Substitutions in a minibinder against a peptidase A2 domain-containing protein

The target was a peptidase A2 domain-containing protein from Desulfobacterales.

Target sequence: MRYNLPFIKIKVGYRNLSIDIPNILLDTGSATTILNADILYSIGVKPEANDTTAQIVGIGGEESVYHKIIDFIQIENKLLYDFKIDVGILDYGFEIDGILGMDFLLEANAIIDLKKKVILF

Starting binder sequence: PLFEDGEKVNLFYQDENGAWRWEFLSGKEAEETIEKNKVKEAMFVYVDENGNEGPMEVVDLEKARQ

Predicted starting complex, target first:
């Protein structure tokens, strides 16, 4: 499978740090938002005691993830606070930093305009 | 040793290059992986016979070795 869907840039905040993550695939076929473990480690996200985990099914088959509540996730001017994400390895054979899933899109009341290739809030 | 022979875990660790990895391992394999990668904090969930995962556990291996 090739990624021909739009890639977007997001900002994620955790405690006192934030980072821009540029290669996020917009994916209405994903129930959850999944971000790369190595990238999130740069702002201090790592497994901690009592974090929950899950097996998810995605592009590369089954993948284990752990859950984290980040302080915020932002796309352009849209910002959601205290947002739960999956953290995964995302080793799909393509360079991808994360997947923006239906959890974000529904909470953000997103509109996807495929003709203009934009996301609206 | 941190794990007994019959235990299964998903072990979350950084490899020698600092990249995050996680693997489903027996207790023995997890011990070997910890040693090979010089893991300082063991981060894992127990996995039962039905594949259900417990909560994340974090053990400071440097404190435990003192």
């Amino acid at each position: 499978m090739r990624y021909n869907l739009p890639f977007i840039k997001i900002k994620v905040g955790y405690r006192n740090l934030s980072i821009d993550i540029p290669n996020i695939l917009l994916d209405t076929g994903s129930a959850t938002t999944i971000l790369n473990a190595d990238i999130l480690y740069s702002i201090g996200v790592k497994p901690e005691a009592n974090d929950t985990t899950a097996q998810i099914v995605g592009i590369g088959g089954e993948e284990s993830v752990y859950h984290k509540i980040i302080d915020f996730i932002q796309i352009e001017n849209k910002l959601l606070y205290d947002f739960k994400i999956d953290v995964g390895i995302l080793d799909y054979g393509f360079e991808i930093d994360g997947i923006l899933g239906m959890d974000f899109l529904l909470e953000a009341n997103a509109i996807i305009d495929l003709k203009k290739k934009v996301i609206l809030f | 040793p941190l794990f007994e022979d019959g235990e299964k875990v998903n072990l979350f660790y950084q490899d020698e290059n600092g990249a995050w990895r996680w693997e489903f391992l027996s207790g023995k394999e997890a011990e070997e992986t910890i040693e090979k990668n010089k893991v300082k904090e063991a981060m894992f969930v127990y996995v039962d016979e039905n594949g259900n995962e417990g909560p994340m556990e974090v053990v400071d291996l440097e404190k435990a070795r003192q």

All structures and binding effects described here were predicted by computation, not measured in a laboratory.

Mutant 1. N10H/A19K was predicted to perform better against the target than the starting design, the first baseline. On the binder's first strand, N10 had only grazed target Q55 and S64, whereas histidine hydrogen-bonded to Q55. On the second strand, lysine stayed at the fringe of target D38, as alanine had. The new bond may have helped, although neither substitution was tested alone. Both were carried forward.

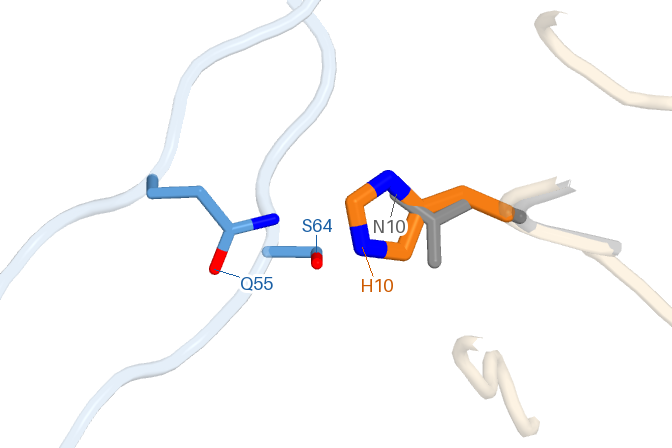
N10H beside target Q55 and S64, with the old side chain in gray, the new one in orange and target residues in blue. Throughout, dashed lines are the polar contacts of just the one model drawn; the text goes by what most predictions agree on, which may be fewer bonds.

Mutant 2. With E41P/M43L, the binder was modelled to bind far more loosely than the baseline. On its third strand, E41 had formed a salt bridge with target K46, and M43 had rested against target P47. No reliable complex emerged for the mutant. Proline removes both the charge and a backbone hydrogen-bond donor, so it may have disturbed the strand as well.

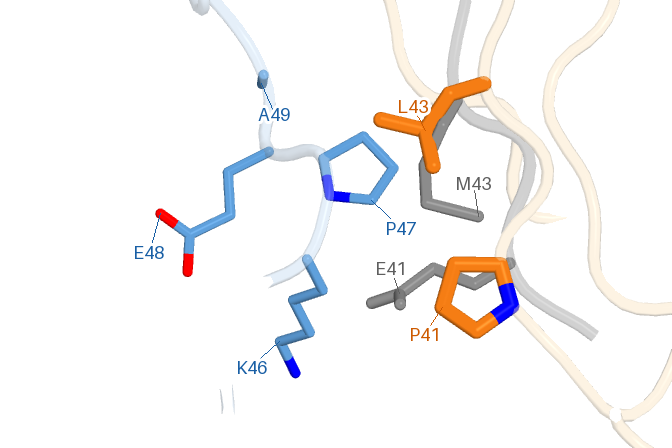
E41P and M43L near target K46, P47, E48 and A49.

Mutant 3. For K19R/M56N, predicted binding deteriorated sharply. Binder loop residue M56 had lain against target P47, E48 and D51 while its backbone paired with those of N50 and D51. Asparagine exchanged this arrangement for hydrogen bonds to the target backbone at A49 and D51. Binder R19 gained a salt bridge with target D38, but the new polar contacts apparently could not make up for the lost packing and pairing.

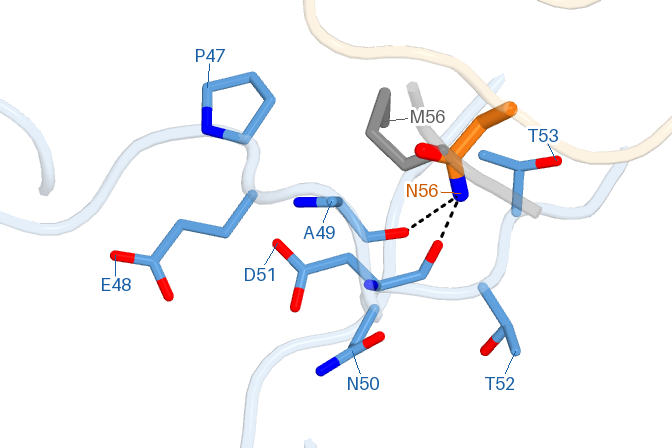
M56N beside the target stretch from P47 to T53.

Mutant 4. After Q14W/M43G, the binder was expected to hold the target much more loosely than the baseline did. On the first strand, tryptophan kept glutamine's contact with target Y41, reached K46 and P47, and hydrogen-bonded to D38. Glycine, however, all but lost target P47, and binder F12 shifted from target P47 and Y66 to S64 and V65. The added contacts seemed to come at the expense of existing packing.

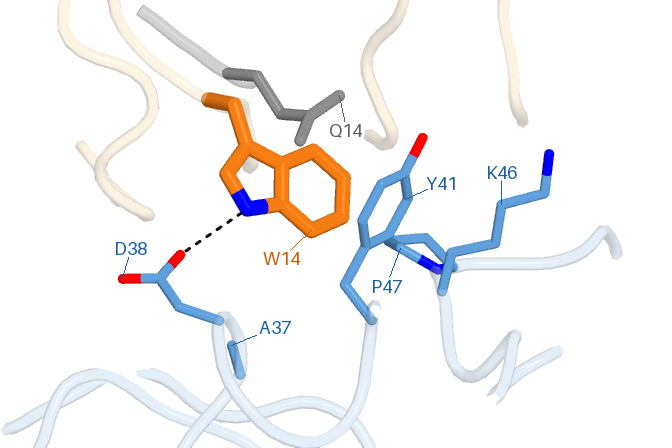
Q14W among target A37, D38, Y41, K46 and P47.

Mutant 5. The binder with M43R/V58W was a far weaker predicted hit than the baseline. Its M43 had covered target P47, and V58, on the fourth strand, had touched target E48 and A49. The mutant could not be placed with confidence, so contacts did not show whether the charge of arginine or the bulk of tryptophan mattered more.

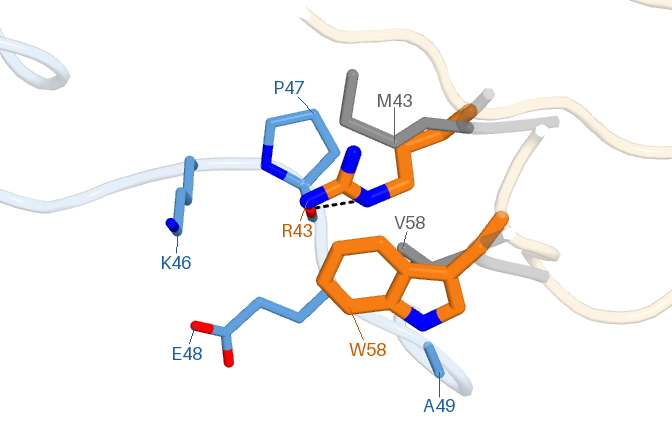
M43R and V58W near target K46, P47, E48 and A49.

Mutant 6. The computed result for F12I/M56Q was a large loss of binding. The ring of F12, on the binder's first strand, had met target P47, T53 and Y66, while binder M56 lay along the target loop. The mutant's binding mode was uncertain. Removing an aromatic face and making a nonpolar side chain polar plausibly weakened two neighboring patches at once.

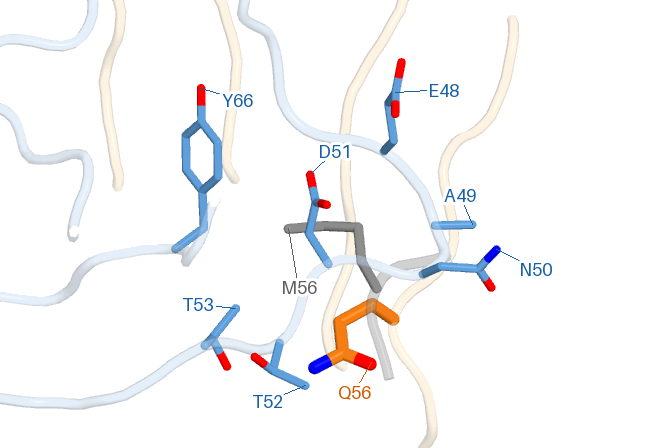
M56Q with target E48 through T53 and Y66.

Mutant 7. Against the target, Q14Y/W20L was predicted to perform worse than the baseline. On the binder's second strand, W20 had spanned target A37, D38, Y41, K46 and P47. Leucine retained only the A37 contact and the backbone hydrogen bond to D38, while tyrosine simply took over glutamine's contact with target Y41. Leucine was probably too small to stand in for the broad indole ring.

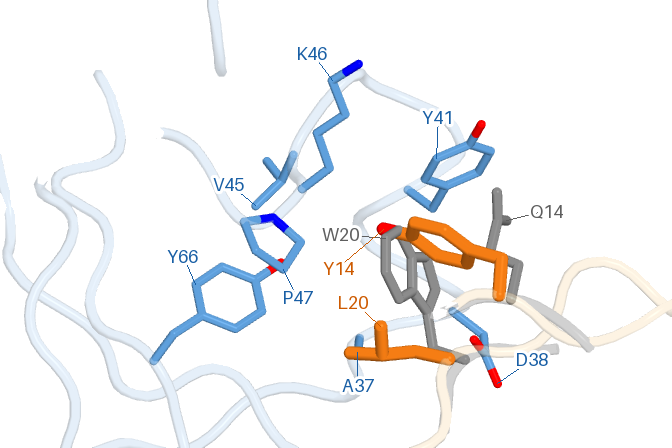
Q14Y and W20L with target residues including A37, D38, Y41, K46 and P47.

Mutant 8. With Q14Y/M56E, modelled binding was far looser than that of the baseline. Binder Q14 had touched target Y41, and binder M56 had lain beside the acidic target residues E48 and D51. A glutamate there might have been repelled, but no dependable structure was available to support that inference.

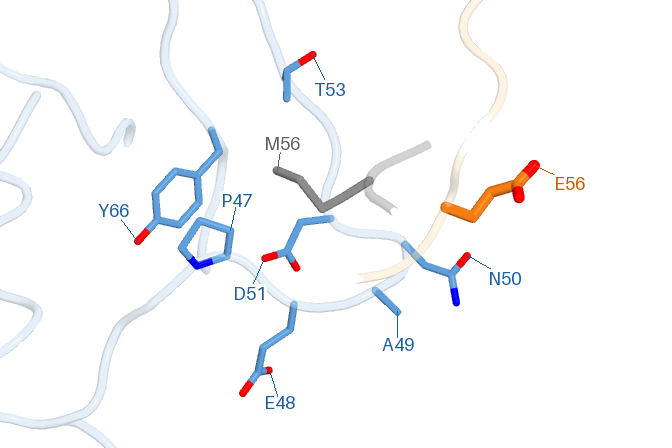
M56E, laid onto the earlier design's pose, near target P47 through D51, T53 and Y66.

Mutant 9. For W20N/W22Q, binding was predicted to deteriorate. Asparagine hydrogen-bonded to target D38 and still touched A37, but no longer reached Y41, K46 or P47. Further along the binder's second strand, W22 had contacted target A37, S64, Y66 and V87 through I89, whereas glutamine kept only S64, including the hydrogen bond to its backbone. Loss of nonpolar surface was a likely cause, though the two positions need not have contributed equally.

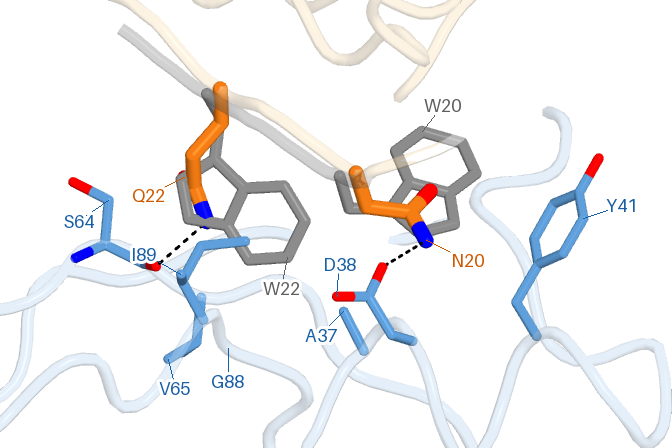
W20N and W22Q with target residues including A37, D38, Y41, S64 and I89.

Mutant 10. After W22A/L61V, the binder was expected to hold the target more tightly than the baseline did. Alanine retained only target I89 from tryptophan's broad footprint, and the salt bridge from binder E41 to target K46 was lost. However, binder H10 and F12 settled against target S64, with F12 also reaching V65. Removing the bulky ring may have let the first strand seat better. Binder position 61, in the second helix, made no lasting target contact before or after, but an indirect effect remained possible. Both substitutions entered the baseline.

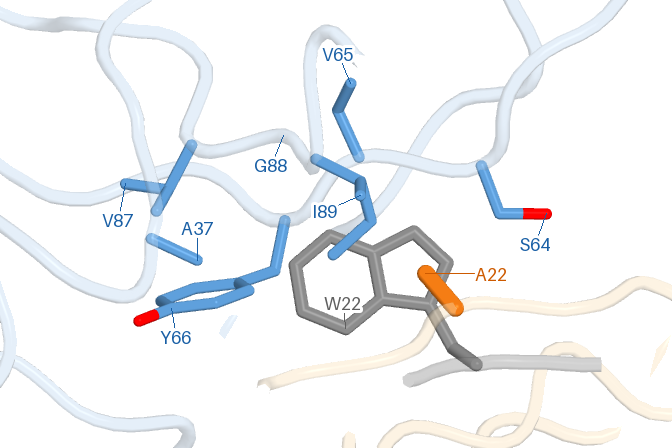
W22A with target A37, S64 through Y66 and V87 through I89.

Mutant 11. The binder with W20K/E23N was a much weaker predicted hit than the new baseline, and its position on the target was unresolved. Its E23, on the second strand, had made no persistent contact, whereas W20 had covered the target helix at A37, D38 and Y41 and the adjoining loop. Replacing that flat ring with a flexible, charged chain was the likelier cause.

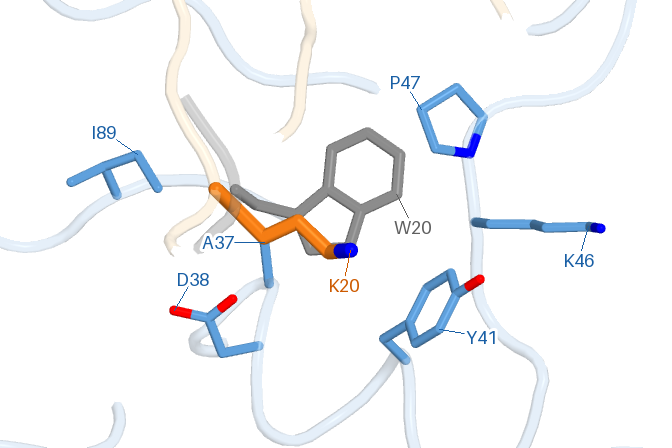
W20K among target A37, D38, Y41, K46, P47 and I89.

Mutant 12. The computed result for G18Y/M56F was a large loss of binding. Binder position 18, on the second strand, only brushed target D38 with either residue. Phenylalanine reached target T53 but gave up E48, A49, Y66 and the backbone bond to D51. A rigid ring seemed to fit this loop poorly despite being nonpolar.

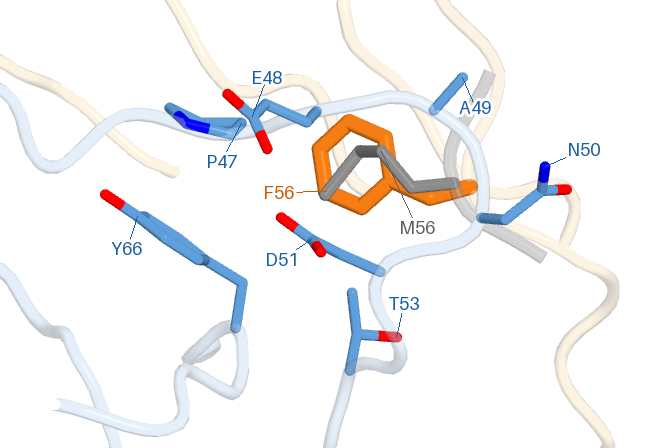
M56F against target P47 through D51, T53 and Y66.

Mutant 13. Against the target, F12H/V45S was predicted to perform worse than the baseline. Histidine preserved phenylalanine's contacts with target P47 and Y66 but lost T53, S64 and V65. On the binder's third strand, V45 had also leaned on target T53, which serine scarcely reached. The smaller, more polar pair probably covered the target's strands less well.

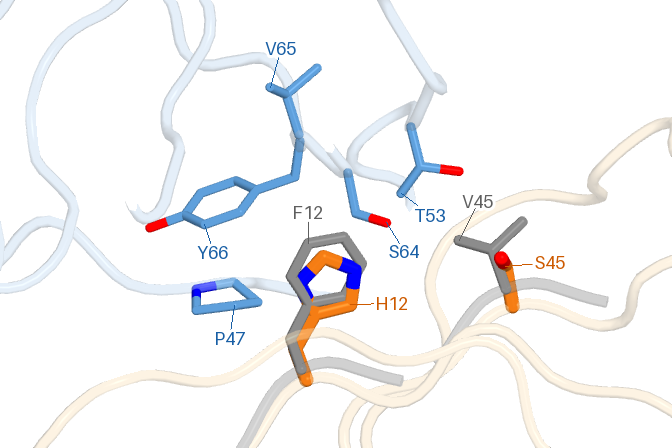
F12H and V45S with target P47, T53, S64, V65 and Y66.

Mutant 14. With A22Y/M56T, the binder was modelled to bind far more loosely than the baseline. Tyrosine touched target S64 where alanine had touched I89. Threonine engaged only target D51, through packing and a hydrogen bond to its backbone, and the pairing between the two backbones disappeared. Binder E41 regained its salt bridge with target K46, but that apparently did little to offset the loss along the loop.

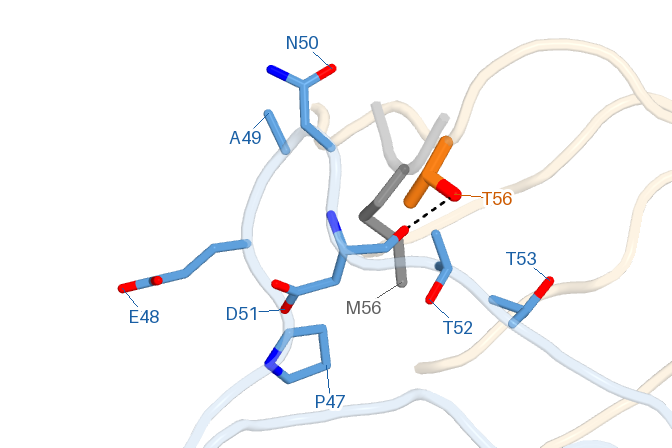
M56T beside target P47 through T53.

Mutant 15. For Q14E/M56R, predicted binding deteriorated greatly. The substitutions placed charges where binder Q14 had met target Y41 and where binder M56 had met the target loop and Y66. Arginine might have seemed a match for target E48 and D51, yet no trustworthy complex emerged. As with M56E, the result suggested that this site favored nonpolar packing over charge.

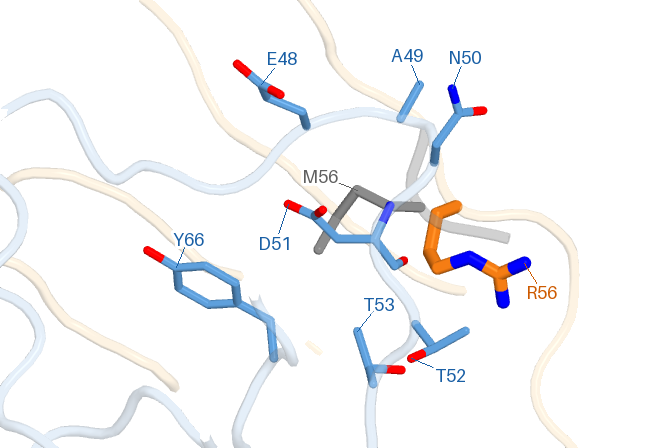
M56R with target E48 through T53 and Y66.

Mutant 16. After K19E/E53R, the binder was expected to hold the target about as tightly as the baseline did. Binder position 19 remained marginal to target D38. In the binder's loop, arginine hydrogen-bonded to target T53, as glutamate had, and added contacts with A54 and Q55. The two charge reversals were tolerated together, perhaps because both sites were peripheral, but neither was carried forward.

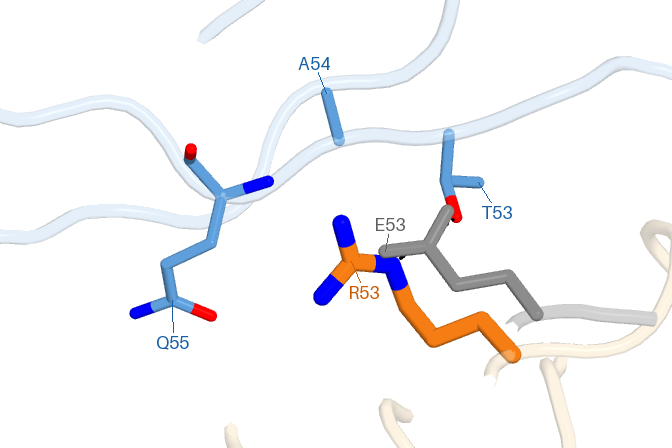
E53R beside target T53, A54 and Q55.

Mutant 17. The binder with H10L/M56I was a stronger predicted hit than the baseline. Leucine stayed against target S64 without the hydrogen bond that histidine had by then formed there. Isoleucine preserved the backbone pairing with target N50 and D51 and nestled against P47, E48, D51, T53 and Y66. Binder E41 recovered its salt bridge with target K46, while binder E53 and P55 gained target Q55 and N50, respectively. A compact aliphatic side chain appeared to suit the loop, although the credit could not be divided. Both substitutions were kept.

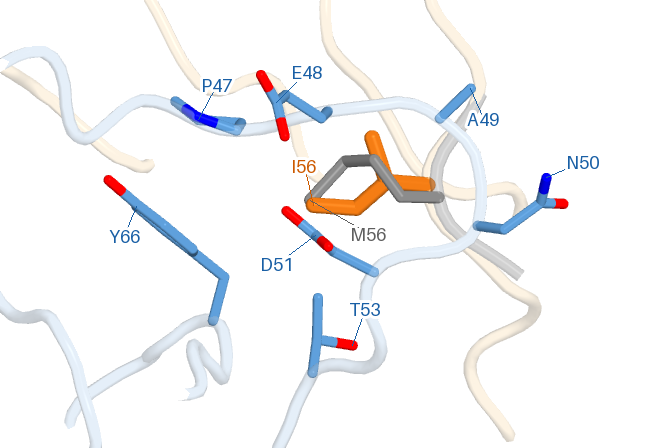
M56I against target P47 through D51, T53 and Y66.

Mutant 18. The computed result for A22I/I56Y was a large loss of binding. Binder A22 had only skimmed target S64 and I89, whereas I56 had been closely fitted to the target loop. No convincing arrangement was found for the mutant. Crowding by tyrosine would agree with the M56F result, though the larger residue at position 22 may also have interfered.

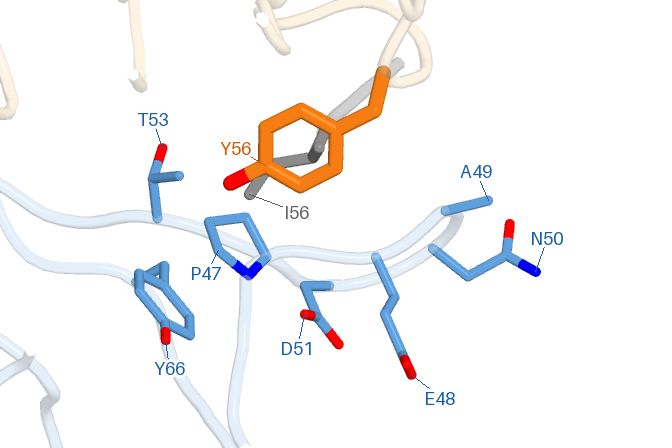
I56Y near target P47 through D51, T53 and Y66.

The best design was mutant 17, which differed from the start by N10L/A19K/W22A/M56I/L61V. It was predicted to bind far better than the starting design, and its interface was modelled with confidence.

Final binder sequence: PLFEDGEKVLLFYQDENGKWRAEFLSGKEAEETIEKNKVKEAMFVYVDENGNEGPIEVVDVEKARQ

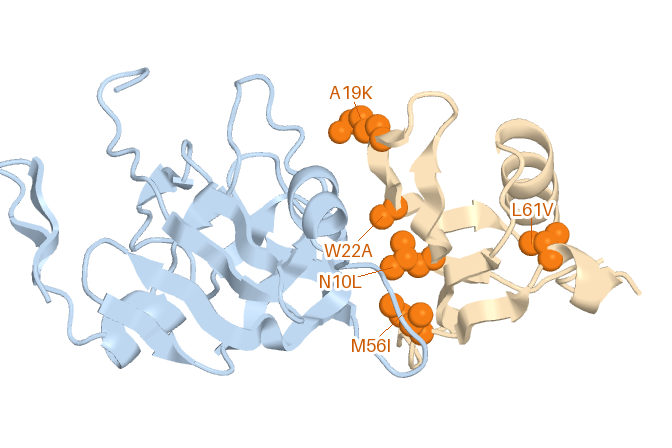
The final complex, with the target in pale blue, the binder in pale orange and side chains that differ from the start as orange spheres.

Taken together, the predictions favored an interface carried by binder positions 12, 20 and 56, though each preference was inferred from paired substitutions. Phenylalanine at 12 bridged target P47, T53, V65 and Y66, and tryptophan at 20 covered the target helix along with K46 and P47. Position 56 did best with isoleucine or methionine, nonpolar and nonaromatic side chains that allowed backbone pairing with target N50 and D51.

Around this core, the favored designs kept binder Q14 against target Y41, E41 near target K46, M43 on target P47 and V58 against target E48 and A49. The best had leucine at binder position 10 and a small alanine at 22. Charge at binder positions 19 and 53 seemed less critical, even though K19 formed a salt bridge with target D38 in the final model. The predictions argued against smaller or more polar residues at 12 and 20, against replacing M43, and most consistently against polar, charged or aromatic side chains at 56.